# Substitutions in a nanobody against a Romboutsia helix-turn-helix protein

The target is a helix-turn-helix protein from Romboutsia, or possibly one domain of it: MGLRILKSKRALFGLTQVKVANMMGMNTKTYNLKENGRVDFSLEEVVKISKVLNLNIKEVNEIFLNLDIEN

The binder starts as this nanobody, numbered sequentially rather than by an antibody scheme: QVQLQESGGGLVQAGGSLRLSCAASGSTSSILAMGWYRQAPGKEREQVAGIFNNGRTEYADSVKGRFTISRDNDTVYLQMNSLKPEDTAVYYCAALRFSSSGPVGLDLYWGQGTQVTVSS

Folding the sequences together gives this model.
């Protein structure tokens, strides 16, 4: 569910997986696996992609963390 | 700010066990997740394990079944069993912190690291 949101945000900015992978400092195959849920994003990578895609905390939580932040 | 203090590293024979601890202090109420990373000489740093505030855990494939991350309040632990020479590295504690004082943001804080050396 949340990774569909990630894909949509990337597409909204007109960014390819190749471009985002380059901005993340990872190869495109690795990024593809992570965006498709085959490999988890590390905590460091969550921070980096939130900056790349200008994600707010609600989006980061819905995509990656799934926590009750409002408590 | 968040300060992280690791302990528990050392020299151990292959097949042995170690338990790492990481105590967080400072602005800890906004920590959303904590984790352990490791960096061997000449290699890039990699996440070994992570634990979220809701108790969910994640592990690198290379350590699944051997390592267990756990958390007690602001202290996170890494129980490392069945250690192999390839687990030799500096292990770093990391904390993912939410900043609520301005634009929504995330920060990742790091400890100074603790050496784990696994001899054959």
């Amino acid at each position: 569910m949340g990774l569909r949101i990630l894909k949509s945000k990337r597409a909204l900015f007109g960014l390819t997986q190749v471009k985002v992978a380059n901005m993340m400092g990872m190869n495109t195959k690795t990024y593809n696996l992570k965006e498709n849920g085959r490999v988890d994003f590390s905590l460091e990578e969550v921070v980096k992609i939130s900056k790349v895609l200008n994600l707010n905390i609600k989006e980061v939580n819905e995509i990656f963390l799934n926590l009750d932040i409002e408590n | 700010q968040v300060q992280l203090q690791e302990s528990g590293g050392g020299l151990v024979q292959a097949g042995g066990s170690l338990r790492l601890s990481c105590a967080a202090s400072g602005s800890t109420s906004s920590i959303l997740a904590m984790g352990w990373y490791r960096q061997a000489p000449g290699k890039e740093r990699e996440q070994v394990a992570g634990i979220f505030n809701n108790g969910r855990t994640e592990y690198a494939d290379s350590v699944k079944g051997r390592f267990t991350i756990s958390r007690d309040n602001d202290t996170v632990y890494l129980q490392m069993n069945s250690l192999k020479p390839e687990d030799t590295a500096v292990y770093y504690c990391a904390a993912l912190r939410f900043s609520s004082s301005g634009p929504v943001g995330l920060d990742l804080y790091w400890g100074q690291g603790t050496q784990v050396t696994v001899s054959s």

All structures and changes in binding here are computed predictions, not measurements.

## Step 1: R56->F + V104->N

In the binder's CDR2, R56 hydrogen-bonds to the backbone of target F64 and L65, while V104 in CDR3 rests against target N56. Replacing both is predicted to impair binding. The variant cannot be placed reliably, so its contacts are unknown. Phenylalanine's side chain cannot make arginine's hydrogen bonds, which may contribute.

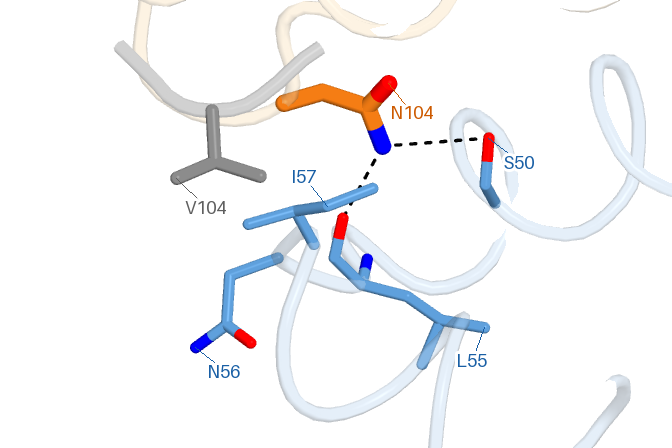
V104->N is shown with the old side chain gray, the new one orange, and target S50, L55, N56 and I57 blue. Only one of the repeated predictions is pictured each time, with dashes for its possible hydrogen bonds; the text follows the consensus of the predictions, so the two can differ.

## Step 2: F52->S + L108->Y

Binder F52 in CDR2 lies against target L43 and L65, and L108 in CDR3 meets target L43 and E44. The result is a large predicted loss, with no dependable model of the complex. Serine removes a hydrophobic ring and tyrosine adds bulk, so either could upset the fit around target L43.

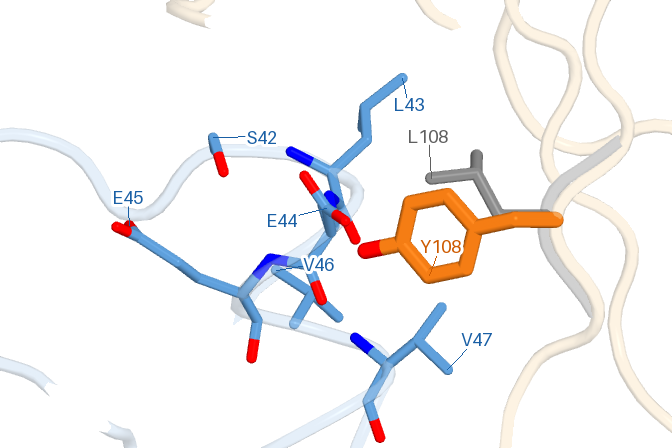
L108->Y is overlaid on the earlier pose, beside target L43, E44 and V47.

## Step 3: L32->G + L108->I

Binder L32 in CDR1 touches target L65, L67 and I69, and L108 touches target L43 and E44. Predicted binding is weaker. I108 keeps both partners, but G32 only grazes target L65 and L67. Binder N54 loses its contacts and R56 its bond to target L65, although new contacts appear, including a salt bridge from R56 to target D40. Glycine may leave a hydrophobic patch uncovered, but isoleucine could share the blame.

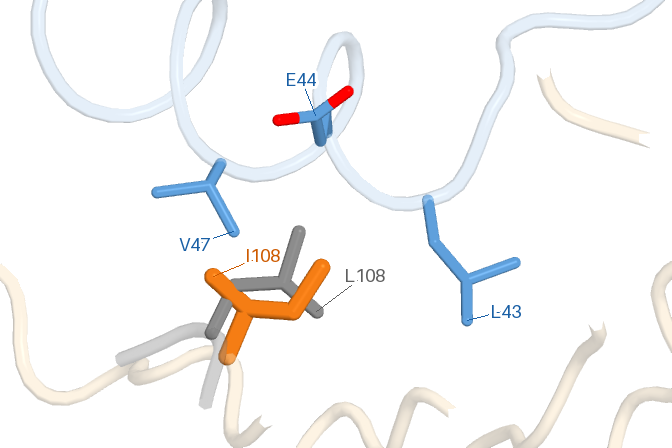
L108->I appears with target L43, E44 and V47.

## Step 4: L96->I + L108->W

Both leucines belong to the binder's CDR3, with L96 against target L65 and L108 against target L43 and E44. This variant is a much poorer predicted binder, and its placement is uncertain. Tryptophan may be too large, or isoleucine's branch near the backbone may fit badly at 96.

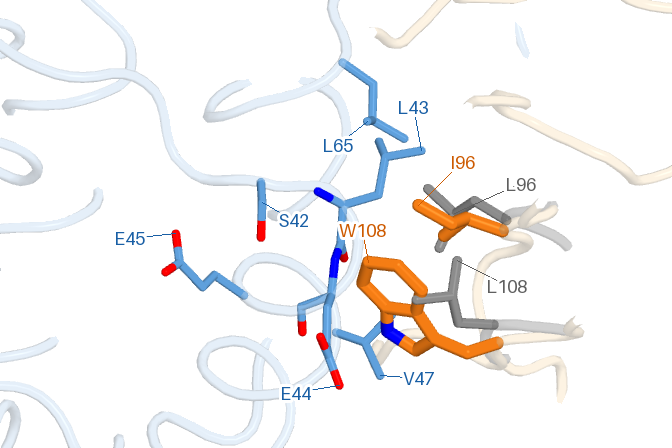
L96->I + L108->W is overlaid on the earlier pose, near target L43, E44 and L65.

## Step 5: V104->L + L108->F

This step enlarges binder V104, next to target N56, and binder L108, next to target L43 and E44. It is expected to hurt badly, and no trustworthy complex emerges. Both positions stay hydrophobic, which suggests a problem of size or shape.

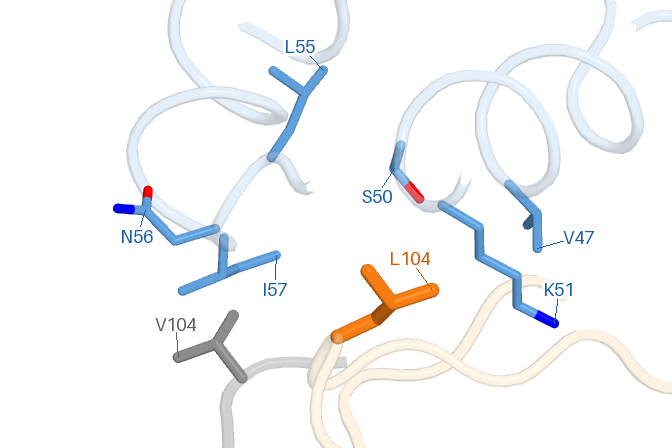
V104->L is overlaid on the earlier pose, near target S50, K51, N56 and I57.

## Step 6: R56->S + E58->F

Binder R56 bonds to the backbone of target F64 and L65, while E58, also in CDR2, sits against the like-charged target D40. Predicted binding is far weaker, and the new contacts cannot be established. Any relief of charge repulsion may be outweighed by losing arginine's reach or by adding a bulky ring.

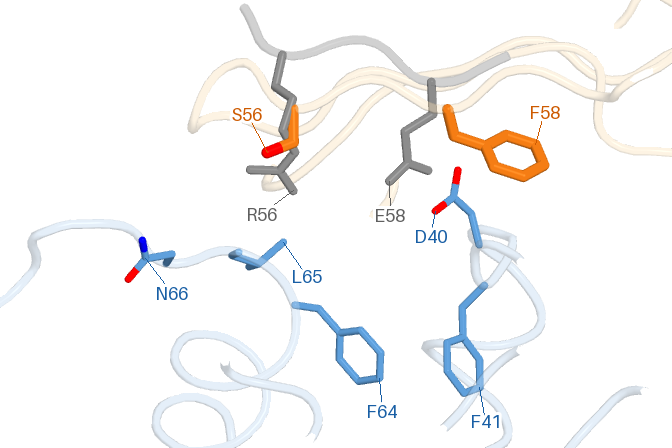
R56->S + E58->F appears with target D40, F41, F64, L65 and N66.

## Step 7: L96->F + V104->M

Binder L96 contacts target L65, and binder V104 contacts target N56. Enlarging both brings a large predicted loss and leaves the binding arrangement unresolved. With isoleucine also part of a loss at 96, that site may prefer leucine's shape, though neither substitution comes alone.

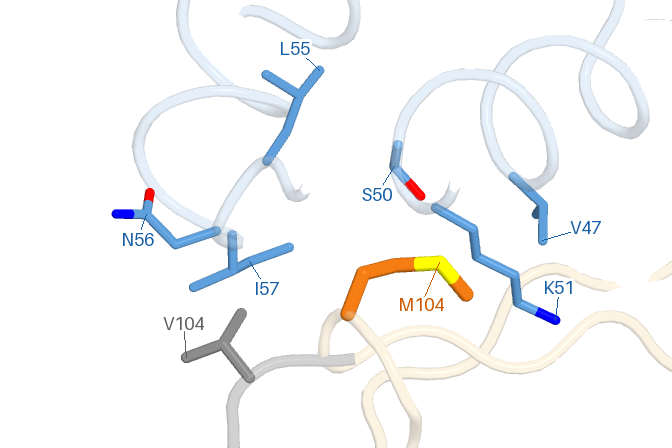
V104->M is overlaid on the earlier pose, near target S50, K51, N56 and I57.

## Step 8: V104->F + L106->H

In the binder's CDR3, V104 leans on target N56, and L106 on target I57 and V60. The pair is predicted to impair binding severely, so the starting nanobody remains the best design so far. There is no reliable structure to inspect. Polar histidine plausibly suits those hydrophobic partners poorly, and phenylalanine may crowd the loop.

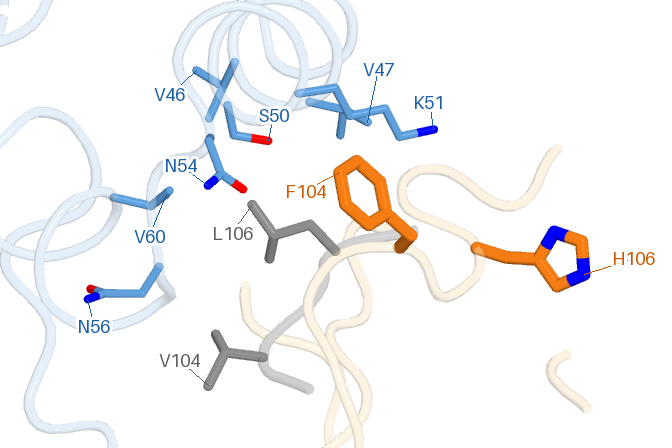
V104->F + L106->H is overlaid on the earlier pose, near target V47, K51, N56 and V60.

## Step 9: S99->D + V104->T

Binder S99 in CDR3 has no consistent target contact, while V104 touches target N56. This is a predicted gain, and both substitutions are carried forward. D99 also lacks a steady partner, and T104 only brushes target K51. Threonine adds a hydroxyl while keeping roughly valine's size, which might suit this polar spot, but the contacts do not explain the gain or show which substitution supplies it.

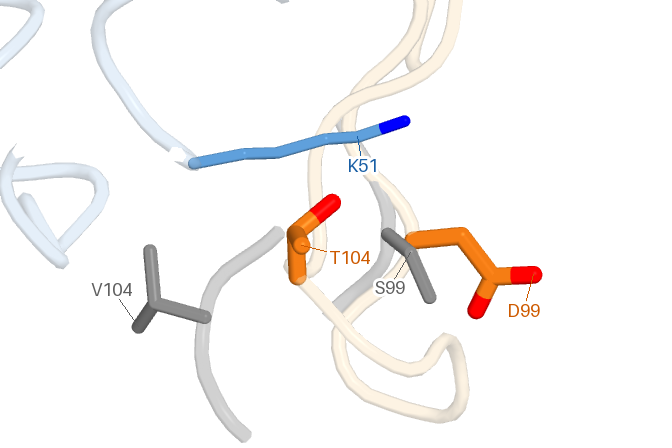
S99->D + V104->T appears with target K51, with the old binder overlaid on the new pose.

## Step 10: R56->D + F98->L

Binder R56 hydrogen-bonds to the target backbone at F64 and L65, and F98 in CDR3 lies against target I57. Predicted binding is much weaker than for the best design so far. L98 still reaches target I57, but D56 makes no lasting contact. Aspartate is short and cannot donate hydrogen bonds to backbone carbonyls. Lost backbone bonding is a plausible cause, consistent with the phenylalanine and serine variants at 56.

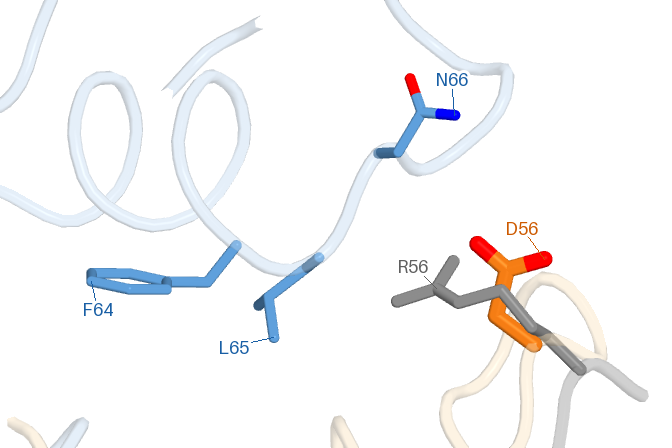
R56->D appears with target F64, L65 and N66.

## Step 11: L96->F + L108->F

Rings replace binder L96, which touches target L65, and binder L108, which touches target L43 and E44. A large predicted loss follows, without a credible placement on the target. Both substitutions accompany earlier losses too, suggesting limited room for aromatic side chains here.

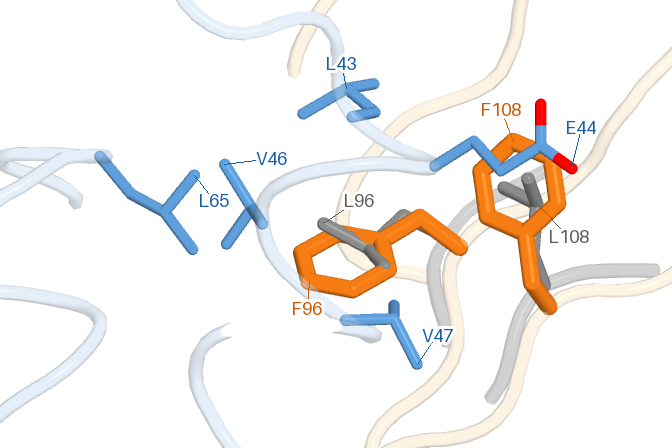
L96->F + L108->F appears with target L43, E44, V46, V47 and L65.

## Step 12: E58->L + F98->L

Binder E58 holds its negative charge near target D40, and binder F98 contacts target I57. Predicted binding is essentially unchanged, and the pair is not kept. Each leucine retains the old residue's partner. The charge repulsion may cost little, or the two substitutions may offset each other.

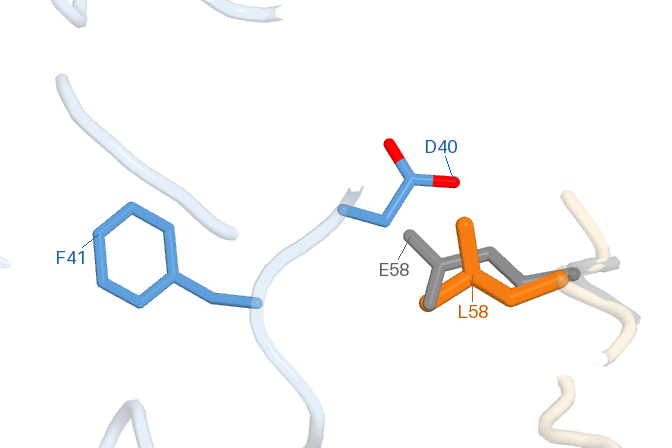
E58->L appears with target D40 and F41.

## Step 13: F52->I + L108->N

Binder F52 and L108 share target L43, and also touch target L65 and E44, respectively. The variant is a far poorer predicted binder whose contacts cannot be assigned. Isoleucine lacks phenylalanine's broad face, and asparagine is about leucine's size but polar, so either may cover target L43 less well.

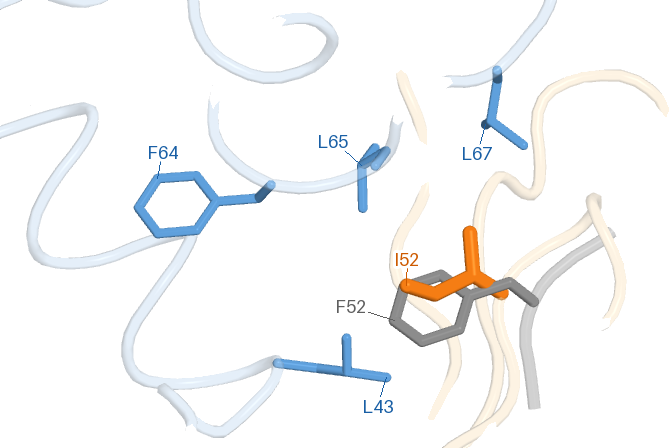
F52->I appears with target L43, F64, L65 and L67.

## Step 14: R97->A + G102->S

Neither R97 nor G102, both in the binder's CDR3, touches the target consistently. Their replacement is predicted to improve binding, and both substitutions join the best design so far. A97 and S102 make no steady contact either, but binder F98 now also reaches target I69. A change in the loop's shape or flexibility may be responsible, though neither substitution can be credited alone.

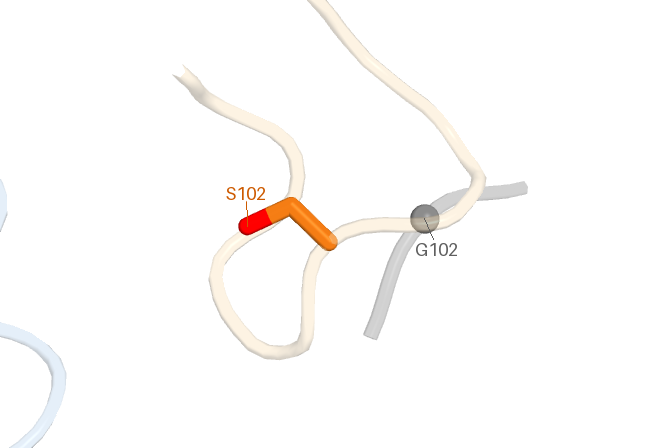
G102->S is shown with no target residue close enough to draw.

## Step 15: F52->W + L106->W

Binder F52 covers target L43 and L65, and binder L106 meets target I57 and V60. Two tryptophans are expected to hurt greatly. The modelled complex is too uncertain to read, but their double rings may overfill spaces that smaller hydrophobic side chains already fit.

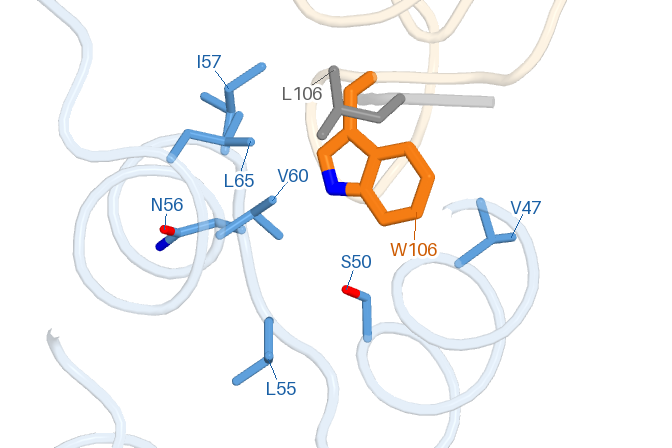
L106->W appears with target V47, S50, I57, V60 and L65.

## Step 16: E58->L + F98->L

This pair returns in a binder carrying A97 and S102, where E58 adjoins target D40 and F98 touches target I57 and I69. Predicted binding stays about level, so the best design so far is unchanged. L58 keeps target D40, while L98 keeps target I57 but not I69. That I69 contact may matter little, unless removing the charge at 58 compensates.

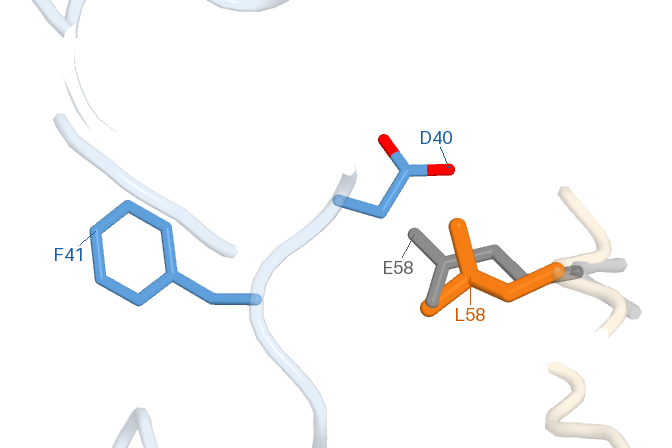
E58->L is shown beside target D40 and F41.

## Step 17: F98->L + L106->I

Binder F98 rests on target I57 and I69, and binder L106 on target I57 and V60. The variant is a better predicted binder, and both substitutions are kept. L98 touches only target I57, while I106 retains target V60 and trades I57 for V47. In the binder's framework, Y37 gains a hydrogen bond to target S42. Isoleucine's branching may fit this helical surface better, without histidine's polarity or tryptophan's bulk, although its effect is not isolated from that of L98.

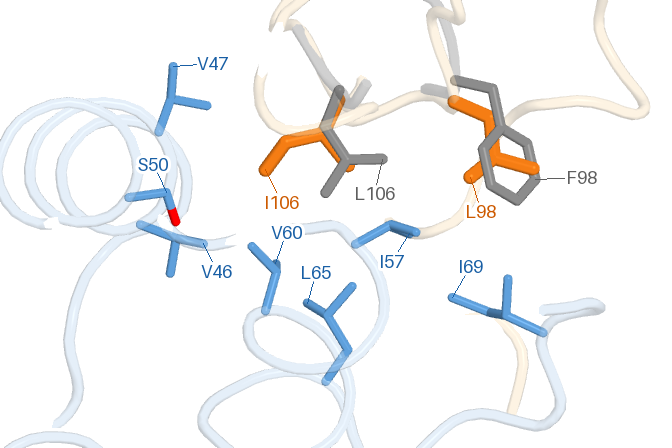
F98->L + L106->I appears with target V47, I57, V60 and I69.

## Step 18: L98->P + D107->Y

In the binder's CDR3, L98 contacts target I57, and D107 just skims target V47. Predicted binding is far weaker, and the pair is dropped. P98 still touches target I57, but Y107 finds no steady partner. Despite some new contacts elsewhere, binder Y37 loses its bond to target S42, and binder R56 and L96 both let go of target L65. Proline's constrained backbone or tyrosine's bulk may reshape the loop and shift the wider interface.

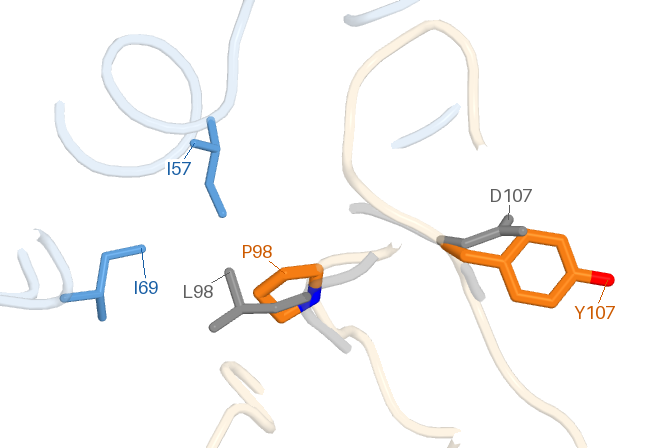
L98->P + D107->Y appears with target I57 and I69.

## The final design: R97->A + F98->L + S99->D + G102->S + V104->T + L106->I

The best design overall comes from step 17: QVQLQESGGGLVQAGGSLRLSCAASGSTSSILAMGWYRQAPGKEREQVAGIFNNGRTEYADSVKGRFTISRDNDTVYLQMNSLKPEDTAVYYCAALALDSSSPTGIDLYWGQGTQVTVSS

Its predicted binding is far stronger than the starting nanobody's, and its interface is modelled with confidence. Every retained substitution lies in CDR3. In this complex, binder T104 sits against target S50 and K51 and forms a backbone-to-backbone hydrogen bond with target I57.

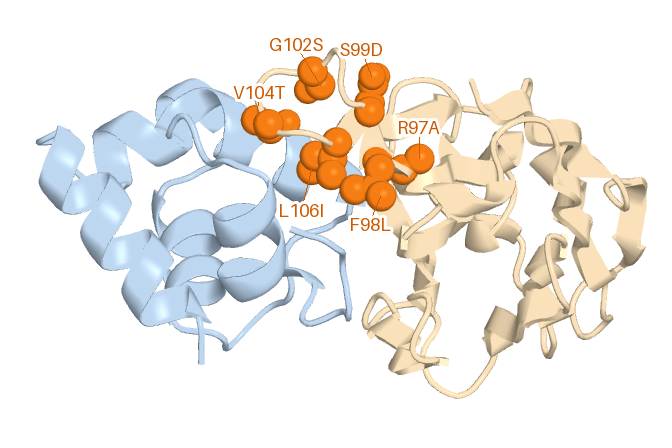
The final complex shows the target pale blue, the binder pale orange, and side chains that differ from the start as orange spheres.

## What this target wants from a binder

The predictions favor closely fitted hydrophobic side chains. Binder L32, A33, F52, L96 and L108 cover the target surface formed by L43, L65, L67 and I69, while binder L98 and I106 cover target I57, V47 and V60. Binder position 98 accepts leucine or phenylalanine, and small threonine appears to suit 104.

Polar contacts complete the modelled interface. The predictions favor keeping binder R56, a long hydrogen-bond donor, for the backbone of target F64 and L65. Framework residues Y37, R45 and Q47 engage target S42 through E44, including a salt bridge from R45 to E44, though no substitution tests them. Removing the like charge near target D40 brings no evident predicted benefit.

The predictions argue against aromatic rings at binder 96, 106 and 108, larger side chains at 104, polar ones at 106 and 108, glycine at 32, replacing F52 or R56, and combining P98 with Y107. Because substitutions always come in pairs, these preferences are inferences. The predicted gains come from CDR3 changes that add little bulk, including at positions with no steady target contact.